Tuning a minibinder against a bacterial protein tyrosine phosphatase

The target is a protein tyrosine phosphatase from Pseudomonadota, possibly one domain of the full protein. All structures and binding changes here come from computation, not from lab measurements.

Target sequence: MLERILIVCIGNICRSPSAQALMSEALSHDKRTVRIDSAGLAARVGLPMEPTARAVLLEHRHRPPTHRACQLERSMLQQADLVLVMERQHLDSIYRIAPEARGKTFLLGKWQDEAEIQDPFRRDRTAFEQAYRQIRTAVEAWTVRLSH

Starting minibinder, 93 residues: SPERIRAKAKAIIDIRFGTGEPPELAKRFEKNRNKAVDALIEFNREVLEASADGELSDEERERRLDEIRRKYDRAMAKYARKAEREKRKLRRQ

Computed backbone of the complex, before any changes:
């Protein structure tokens, strides 16, 4: 039974907090309590969700919770039952921080043929919209497999 | 507890192979799935042992961890290929 999910990107302001918000929303009706956290490999500690990322979520009728970026630490990886990352190079970074997490770490895009989700930070609105659509599709596939 | 560790490892292996549980597939997969679960649990143990070994230099620890990772990746690739073959047999029913 997987109860703690950790979603990781670099800054913890665009991709991972968006995925956290969407997955928490999708699993909110599950009577089993699943805790969804997010963190950054090089987090912009203390910053809220990036404004464009948040705006895209609001326009798609989500209600993202308050978010403050936090730095990924080994203990978070140890406590997680499942770790989800955005890009293949993030898998290597996870292994260097907590080698014991290798076996429970997957790409968020696993169910879309291992697709990577590129960092939209400091890019145009179209990049943020593309990342959102990829995250939404990936989270939907994960929640189907995590729900029962 | 060992039962909880194994239950979580089973869930992770089912994710890795993209397997749900139709009962027929579960029976065909049980031996292969159990071997993959055992390999995952062994991997976690070996990593913890290498990480905690005070006799290893940083370079020796990195080499040992790389060896452990490669062994695990090869085992999972083998078991994943077996799982995919069994899924193809079901699609032909």
């Amino acid at each position: 039974m997987l109860e703690r999910i950790l979603i990781v990107c670099i800054g913890n302001i665009c991709r991972s907090p968006s995925a956290q918000a969407l997955m928490s929303e999708a699993l909110s009706h599950d009577k089993r309590t699943v805790r969804i956290d997010s963190a950054g490999l090089a987090a912009r500690v203390g910053l809220p969700m990036e404004p464009t990322a948040r705006a895209v979520l609001l326009e798609h009728r989500h209600r993202p919770p308050t978010h403050r970026a936090c730095q990924l630490e080994r203990s978070m990886l140890q406590q997680a039952d499942l770790v989800l990352v955005m890009e293949r190079q993030h898998l290597d970074s996870i292994y260097r921080i907590a080698p014991e997490a290798r076996g429970k770490t997957f790409l968020l895009g696993k169910w879309q043929d291992e697709a990577e989700i590129q960092d939209p930070f400091r890019r145009d609105r179209t990049a943020f919209e593309q990342a959102y659509r990829q995250i939404r599709t990936a989270v939907e596939a994960w929640t189907v497999r995590l729900s029962h | 507890s060992p039962e909880r560790i194994r239950a979580k490892a089973k869930a992770i292996i089912d994710i890795r192979f993209g397997t749900g549980e139709p009962p027929e597939l579960a029976k065909r997969f049980e031996k292969n799935r159990n071997k993959a679960v055992d390999a995952l649990i062994e991997f976690n143990r070996e990593v913890l042992e290498a990480s905690a070994d005070g006799e290893l230099s940083d370079e020796e620890r990195e080499r040992r961890l790389d060896e452990i990772r490669r062994k695990y990746d090869r085992a999972m690739a083998k078991y994943a290929r077996k799982a995919e073959r069994e899924k193809r047999k079901l699609r032909r029913q």

The binder meets the target with three helices. On helix 1, K8 pairs with target D81, while A11, I12 and I15 cover a largely hydrophobic patch that includes target L2, F106, W111 and W142. Binder R16 lies against target F106 and hydrogen-bonds to G103 and K110. Helices 2 and 3 gather around target Y95, P99, E100, R102 and G103, with binder D73 forming a salt bridge to R102. This design is the first lead, and each mutant is built on the current lead and compared with it.

Mutant 1. The R4N/R69K/Y72K variant is predicted to bind far less tightly than the current lead. In helix 1, N4 gives up the salt bridge to target E3. In helix 3, K69 behaves much like the arginine, but K72 trades contact with target G103 for another positive charge near R102. Repulsion may contribute, though the swaps cannot be separated.

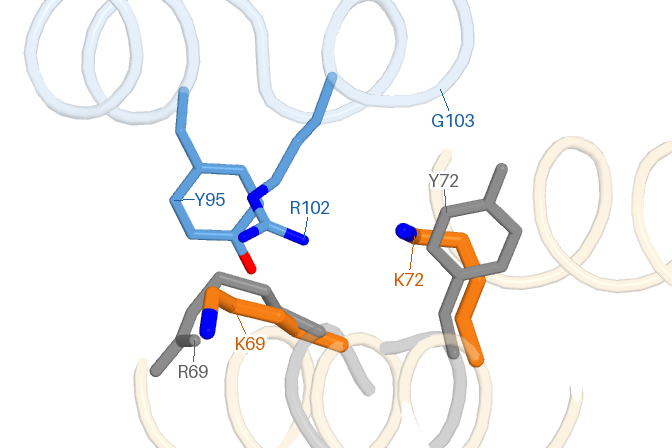
R69K and Y72K near target Y95, R102 and G103, with old side chains gray, new ones orange and target residues blue. Dashes in these pictures mark polar contacts in a single prediction; the text goes by what most predictions agree on, which may be fewer bonds.

Mutant 2. According to the prediction, R16Q binds about as well as the current lead, which stays. Glutamine still rests on target F106 but drops the hydrogen bonds to G103 and K110. Neither these bonds nor the positive charge appears essential.

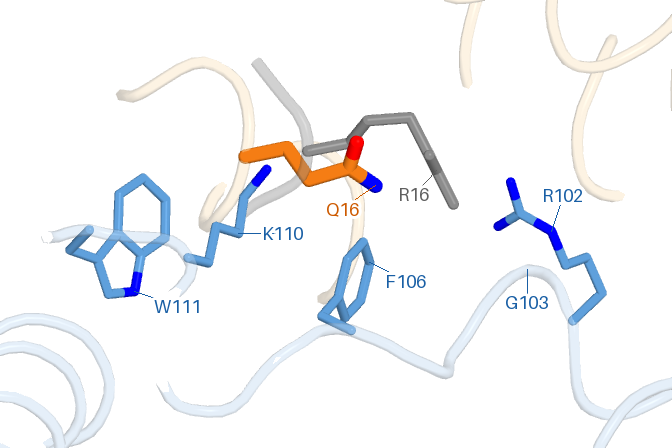
R16Q beside target G103, F106 and K110.

Mutant 3. With R16Y, predicted affinity falls. Tyrosine touches target F106 and K110 without arginine's hydrogen bonds, and binder R69 loses touch with target R102. Since glutamine also lacks those bonds, the likelier problem is the fit of a rigid, bulky ring.

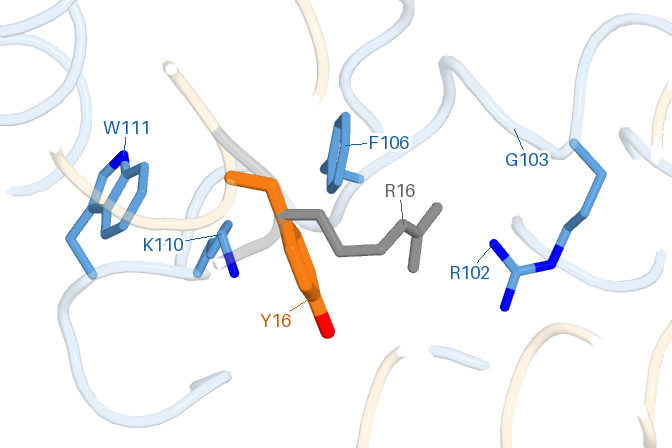
R16Y beside target G103, F106 and K110.

Mutant 4. The complex with F43L is modelled as weaker than with the current lead. Phenylalanine on helix 2 lies against target R102, whereas leucine only grazes G103. Binder R16 also loses its hydrogen bond to target K110. Whether these losses cause the drop is uncertain.

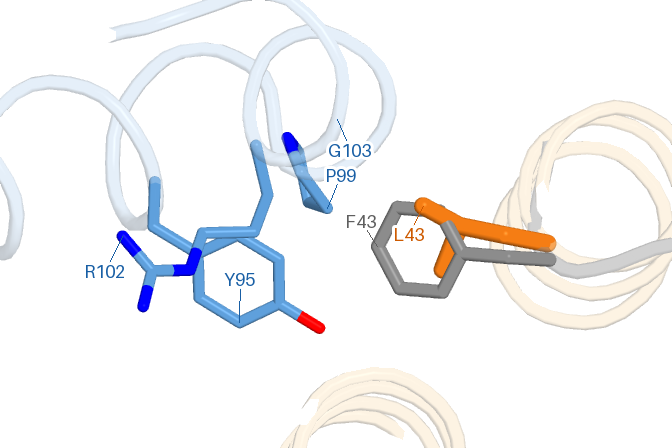
F43L near target P99, R102 and G103.

Mutant 5. The prediction has L65N binding much like the current lead, and the swap is not kept. This helix 3 position still touches target P99 and hydrogen-bonds to Y95 through its own backbone. Such a bond needs no particular side chain, which may explain the tolerance.

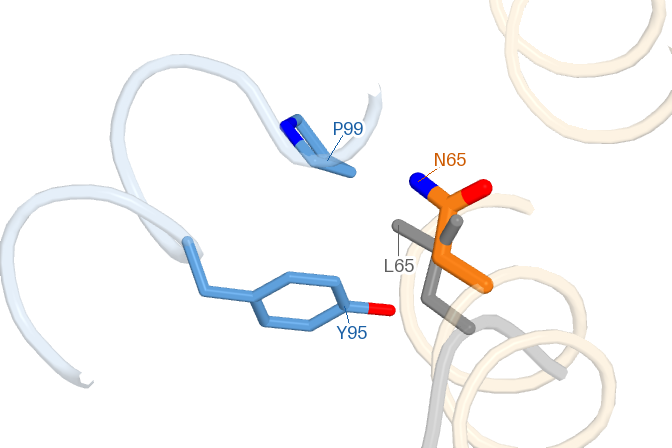
L65N beside target Y95 and P99.

Mutant 6. V47T raises predicted affinity and becomes the current lead. Threonine has valine's branched shape and keeps its helix 2 contacts with target P99 and E100, while binder L65 and R69 let go of target Y95. A hydroxyl may be more comfortable than a methyl beside the charged E100, although no new hydrogen bond appears.

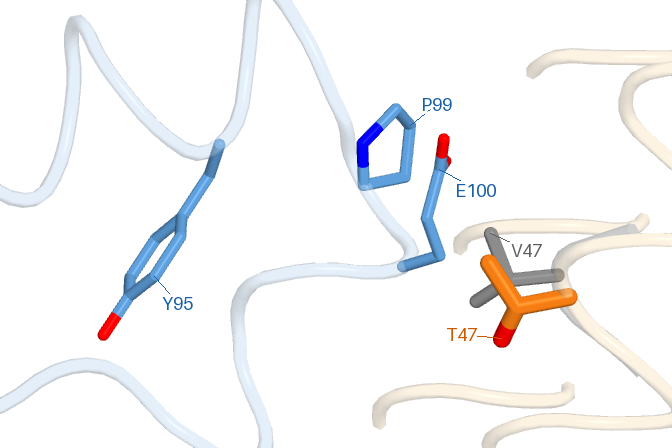
V47T near target Y95, P99 and E100.

Mutant 7. The E21Q variant is computed to bind more tightly and takes over as lead, retaining T47. The swap removes a negative charge from the binder loop after helix 1. Neither residue holds steady contact with the target, so the contacts do not explain the gain.

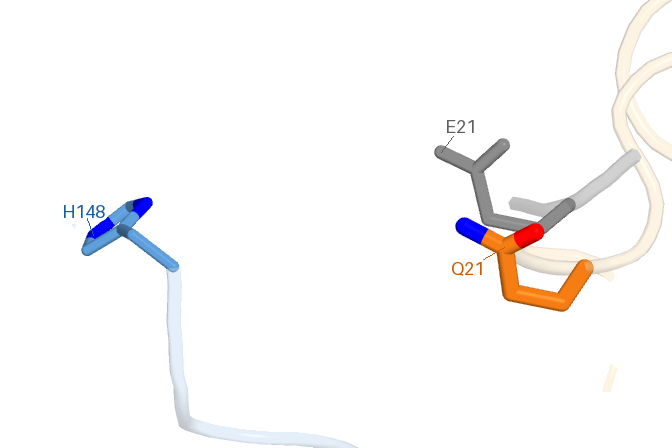
E21Q shown with target H148.

Mutant 8. By the prediction, I12R/R16Y/Q21G binds worse than the current lead. Binder R12 gains a salt bridge and backbone hydrogen bond with target D81, but leaves hydrophobic L2 and F106 and brings its charge close to K104. Y16 keeps only the contact with target F106, and G21 stays clear of the target. R16Y was already unfavorable alone, so the effect of R12 is unknown.

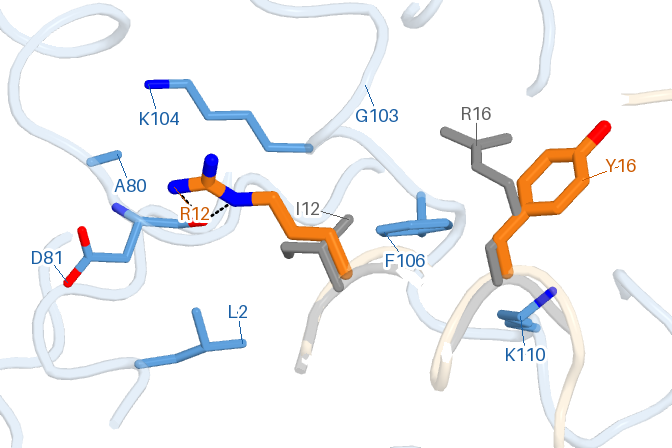
I12R and R16Y among target L2, D81, K104 and F106.

Mutant 9. For G18L/L40Q/F43S, predicted affinity roughly matches the current lead, which stays. Loop residue 18 no longer brushes target W111, though its neighbor T19 now reaches W111 and R145. On helix 2, Q40 turns a simple contact with target G103 into a backbone hydrogen bond, and S43 leaves R102. Gains and losses may cancel, or each may be small.

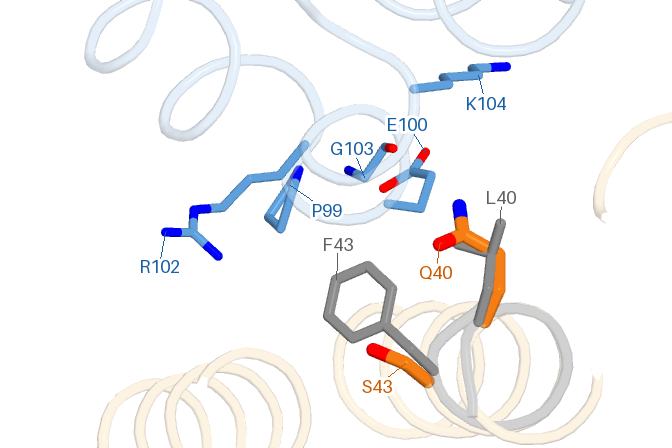
F43S and L40Q near target R102 and G103.

Mutant 10. The R16Y/N44H/L48R complex is predicted to be far weaker than that of the current lead. Y16 again touches target F106 without hydrogen bonding. On helix 2, H44 bonds to the backbone of target E100, but R48 only skims that residue, where leucine sat against it. Opposite charges do not guarantee a salt bridge, and none forms here.

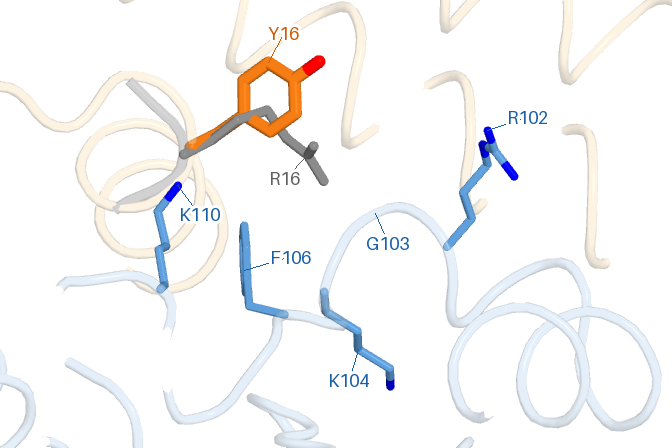
R16Y beside target G103, F106 and K110.

Mutant 11. In the prediction, R69L binds about the same as the current lead and is set aside. Leucine touches target Y95 and R102 and removes a like charge from beside R102. However, binder D73 loses its salt bridge to that arginine, which may offset any benefit.

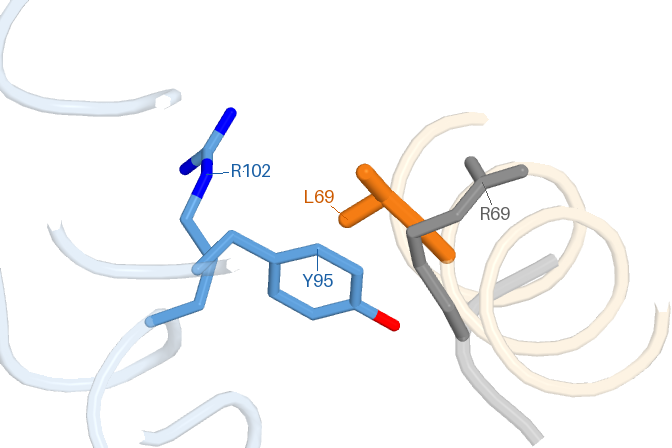
R69L beside target Y95 and R102.

Mutant 12. With A7L/R16E/T47M, computed affinity drops sharply. L7 on helix 1 sits more fully against target M1. E16 keeps target F106 but reverses the charge and loses the hydrogen bonds. M47 still meets target P99 and E100, while binder L48 slips off E100. An acid near backbone carbonyls, or extra bulk at 47, could be responsible, but neither is tested alone.

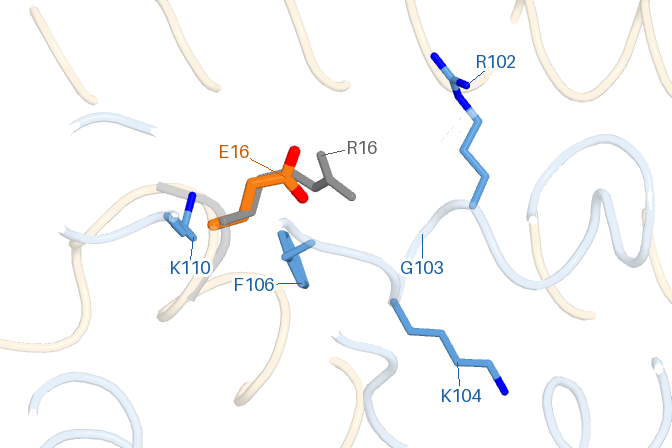
R16E beside target G103, F106 and K110.

Mutant 13. The K8N/F43I/L65F variant is expected to bind far less tightly than the current lead. N8 keeps a hydrogen bond to target D81 but forfeits lysine's salt bridges to E3 and D81, although binder R4 now pairs with D81. I43 loses target R102, and F65 stays on P99. The lost charge is one plausible cause among the three swaps.

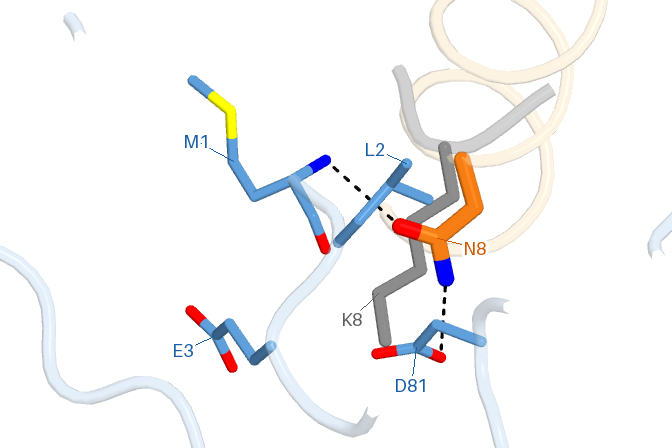
K8N near target L2, E3 and D81.

Mutant 14. According to the prediction, I12L/G18D/E67R binds better, and all three swaps join T47 and Q21 in the current lead. L12 keeps target L2 and K104 but leaves F106. D18 settles against target W111 and forms a salt bridge with R145, while R67 on helix 3 makes no lasting contact. Binder R16 and Y72 shift from target G103 to R102. The new salt bridge is an appealing explanation, but no mutant isolates it.

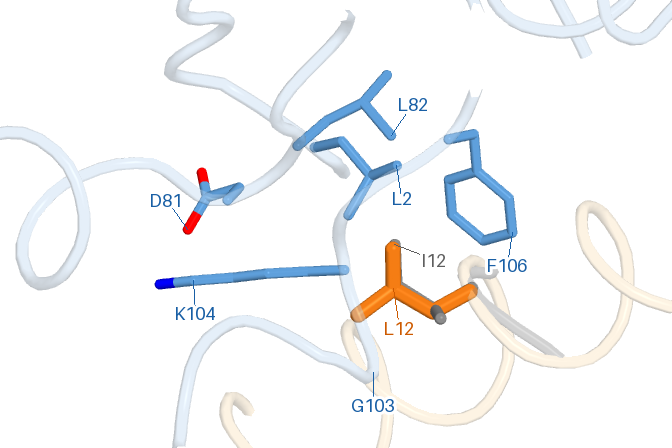
I12L among target L2, K104 and F106.

Mutant 15. R16A brings a large fall in predicted affinity, and the binder can no longer be placed reliably on the target. Arginine had covered target F106 and hydrogen-bonded to R102 and K110. Given the earlier tolerance of glutamine, alanine is probably too short to fill this space.

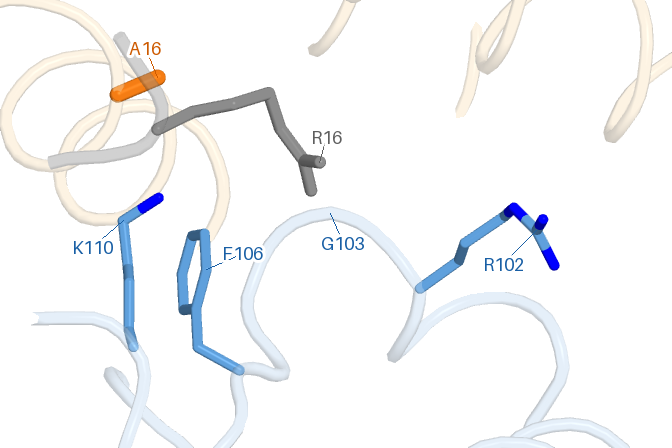
R16A laid onto the earlier design's pose, beside target R102, F106 and K110.

Mutant 16. The L12V/I15G/R16M complex is modelled as far weaker, with no trustworthy binding arrangement. All three swaps alter the contact face of helix 1. Glycine removes the side chain that touched target F106, K110, W111 and W142, and it also tends to destabilize helices. That is a likely contributor, though its share is unknown.

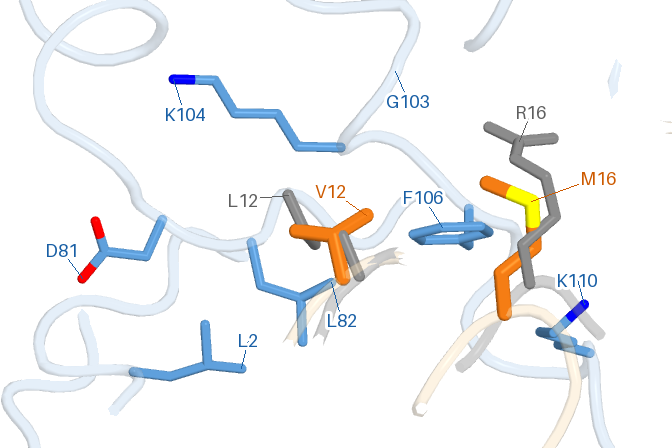
L12V and R16M near target L2, K104, F106 and K110.

Mutant 17. The prediction puts F43S about level with the current lead, which stays. Serine makes no steady contact, and binder R16 and Y72 also disengage from target R102. The ring therefore seems dispensable, as mutant 9 suggested, and its loss alone does not explain the drop with leucine.

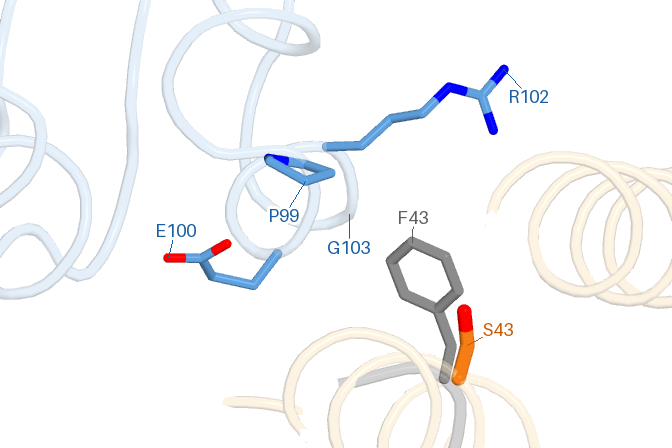
F43S near target P99, E100, R102 and G103.

The best design is mutant 14, carrying I12L/G18D/E21Q/V47T/E67R. It is predicted to bind far better than the start, with a confidently modelled interface.

Final sequence: SPERIRAKAKALIDIRFDTGQPPELAKRFEKNRNKAVDALIEFNRETLEASADGELSDEERERRLDRIRRKYDRAMAKYARKAEREKRKLRRQ

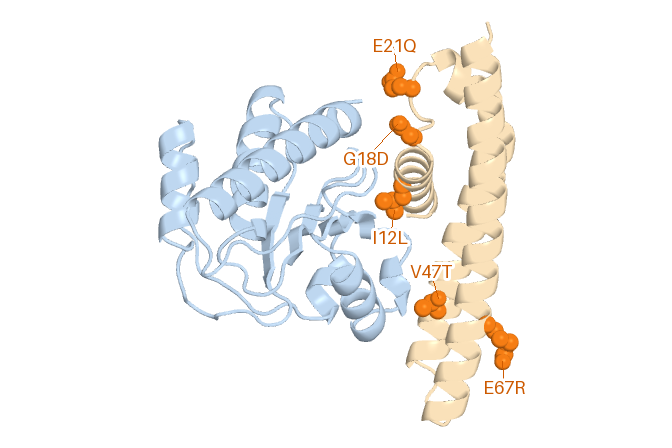
The final complex, with the target pale blue, the binder pale orange and side chains that differ from the start as orange spheres.

The predictions favor a binder that lays hydrophobic side chains at 11, 12 and 15 across target L2, F106, W111 and W142, flanked by K8 against target D81 and D18 against target R145. Support for these comes from contacts and combined swaps. Single swaps show more directly that position 16 suits a long, flexible, polar side chain, arginine or glutamine, and that threonine is preferred to valine at 47, beside target P99 and E100. Glutamine is also favored over glutamate at 21, for no visible reason.

Around target Y95, P99 and R102 there is more freedom, since the binder tolerates serine at 43, asparagine at 65 and leucine at 69. The predictions argue against alanine or tyrosine at 16 and leucine at 43. More tentatively, they discourage stripping the side chain from 15, removing the charge at 8, or crowding target R102 and K104 with further positive charge.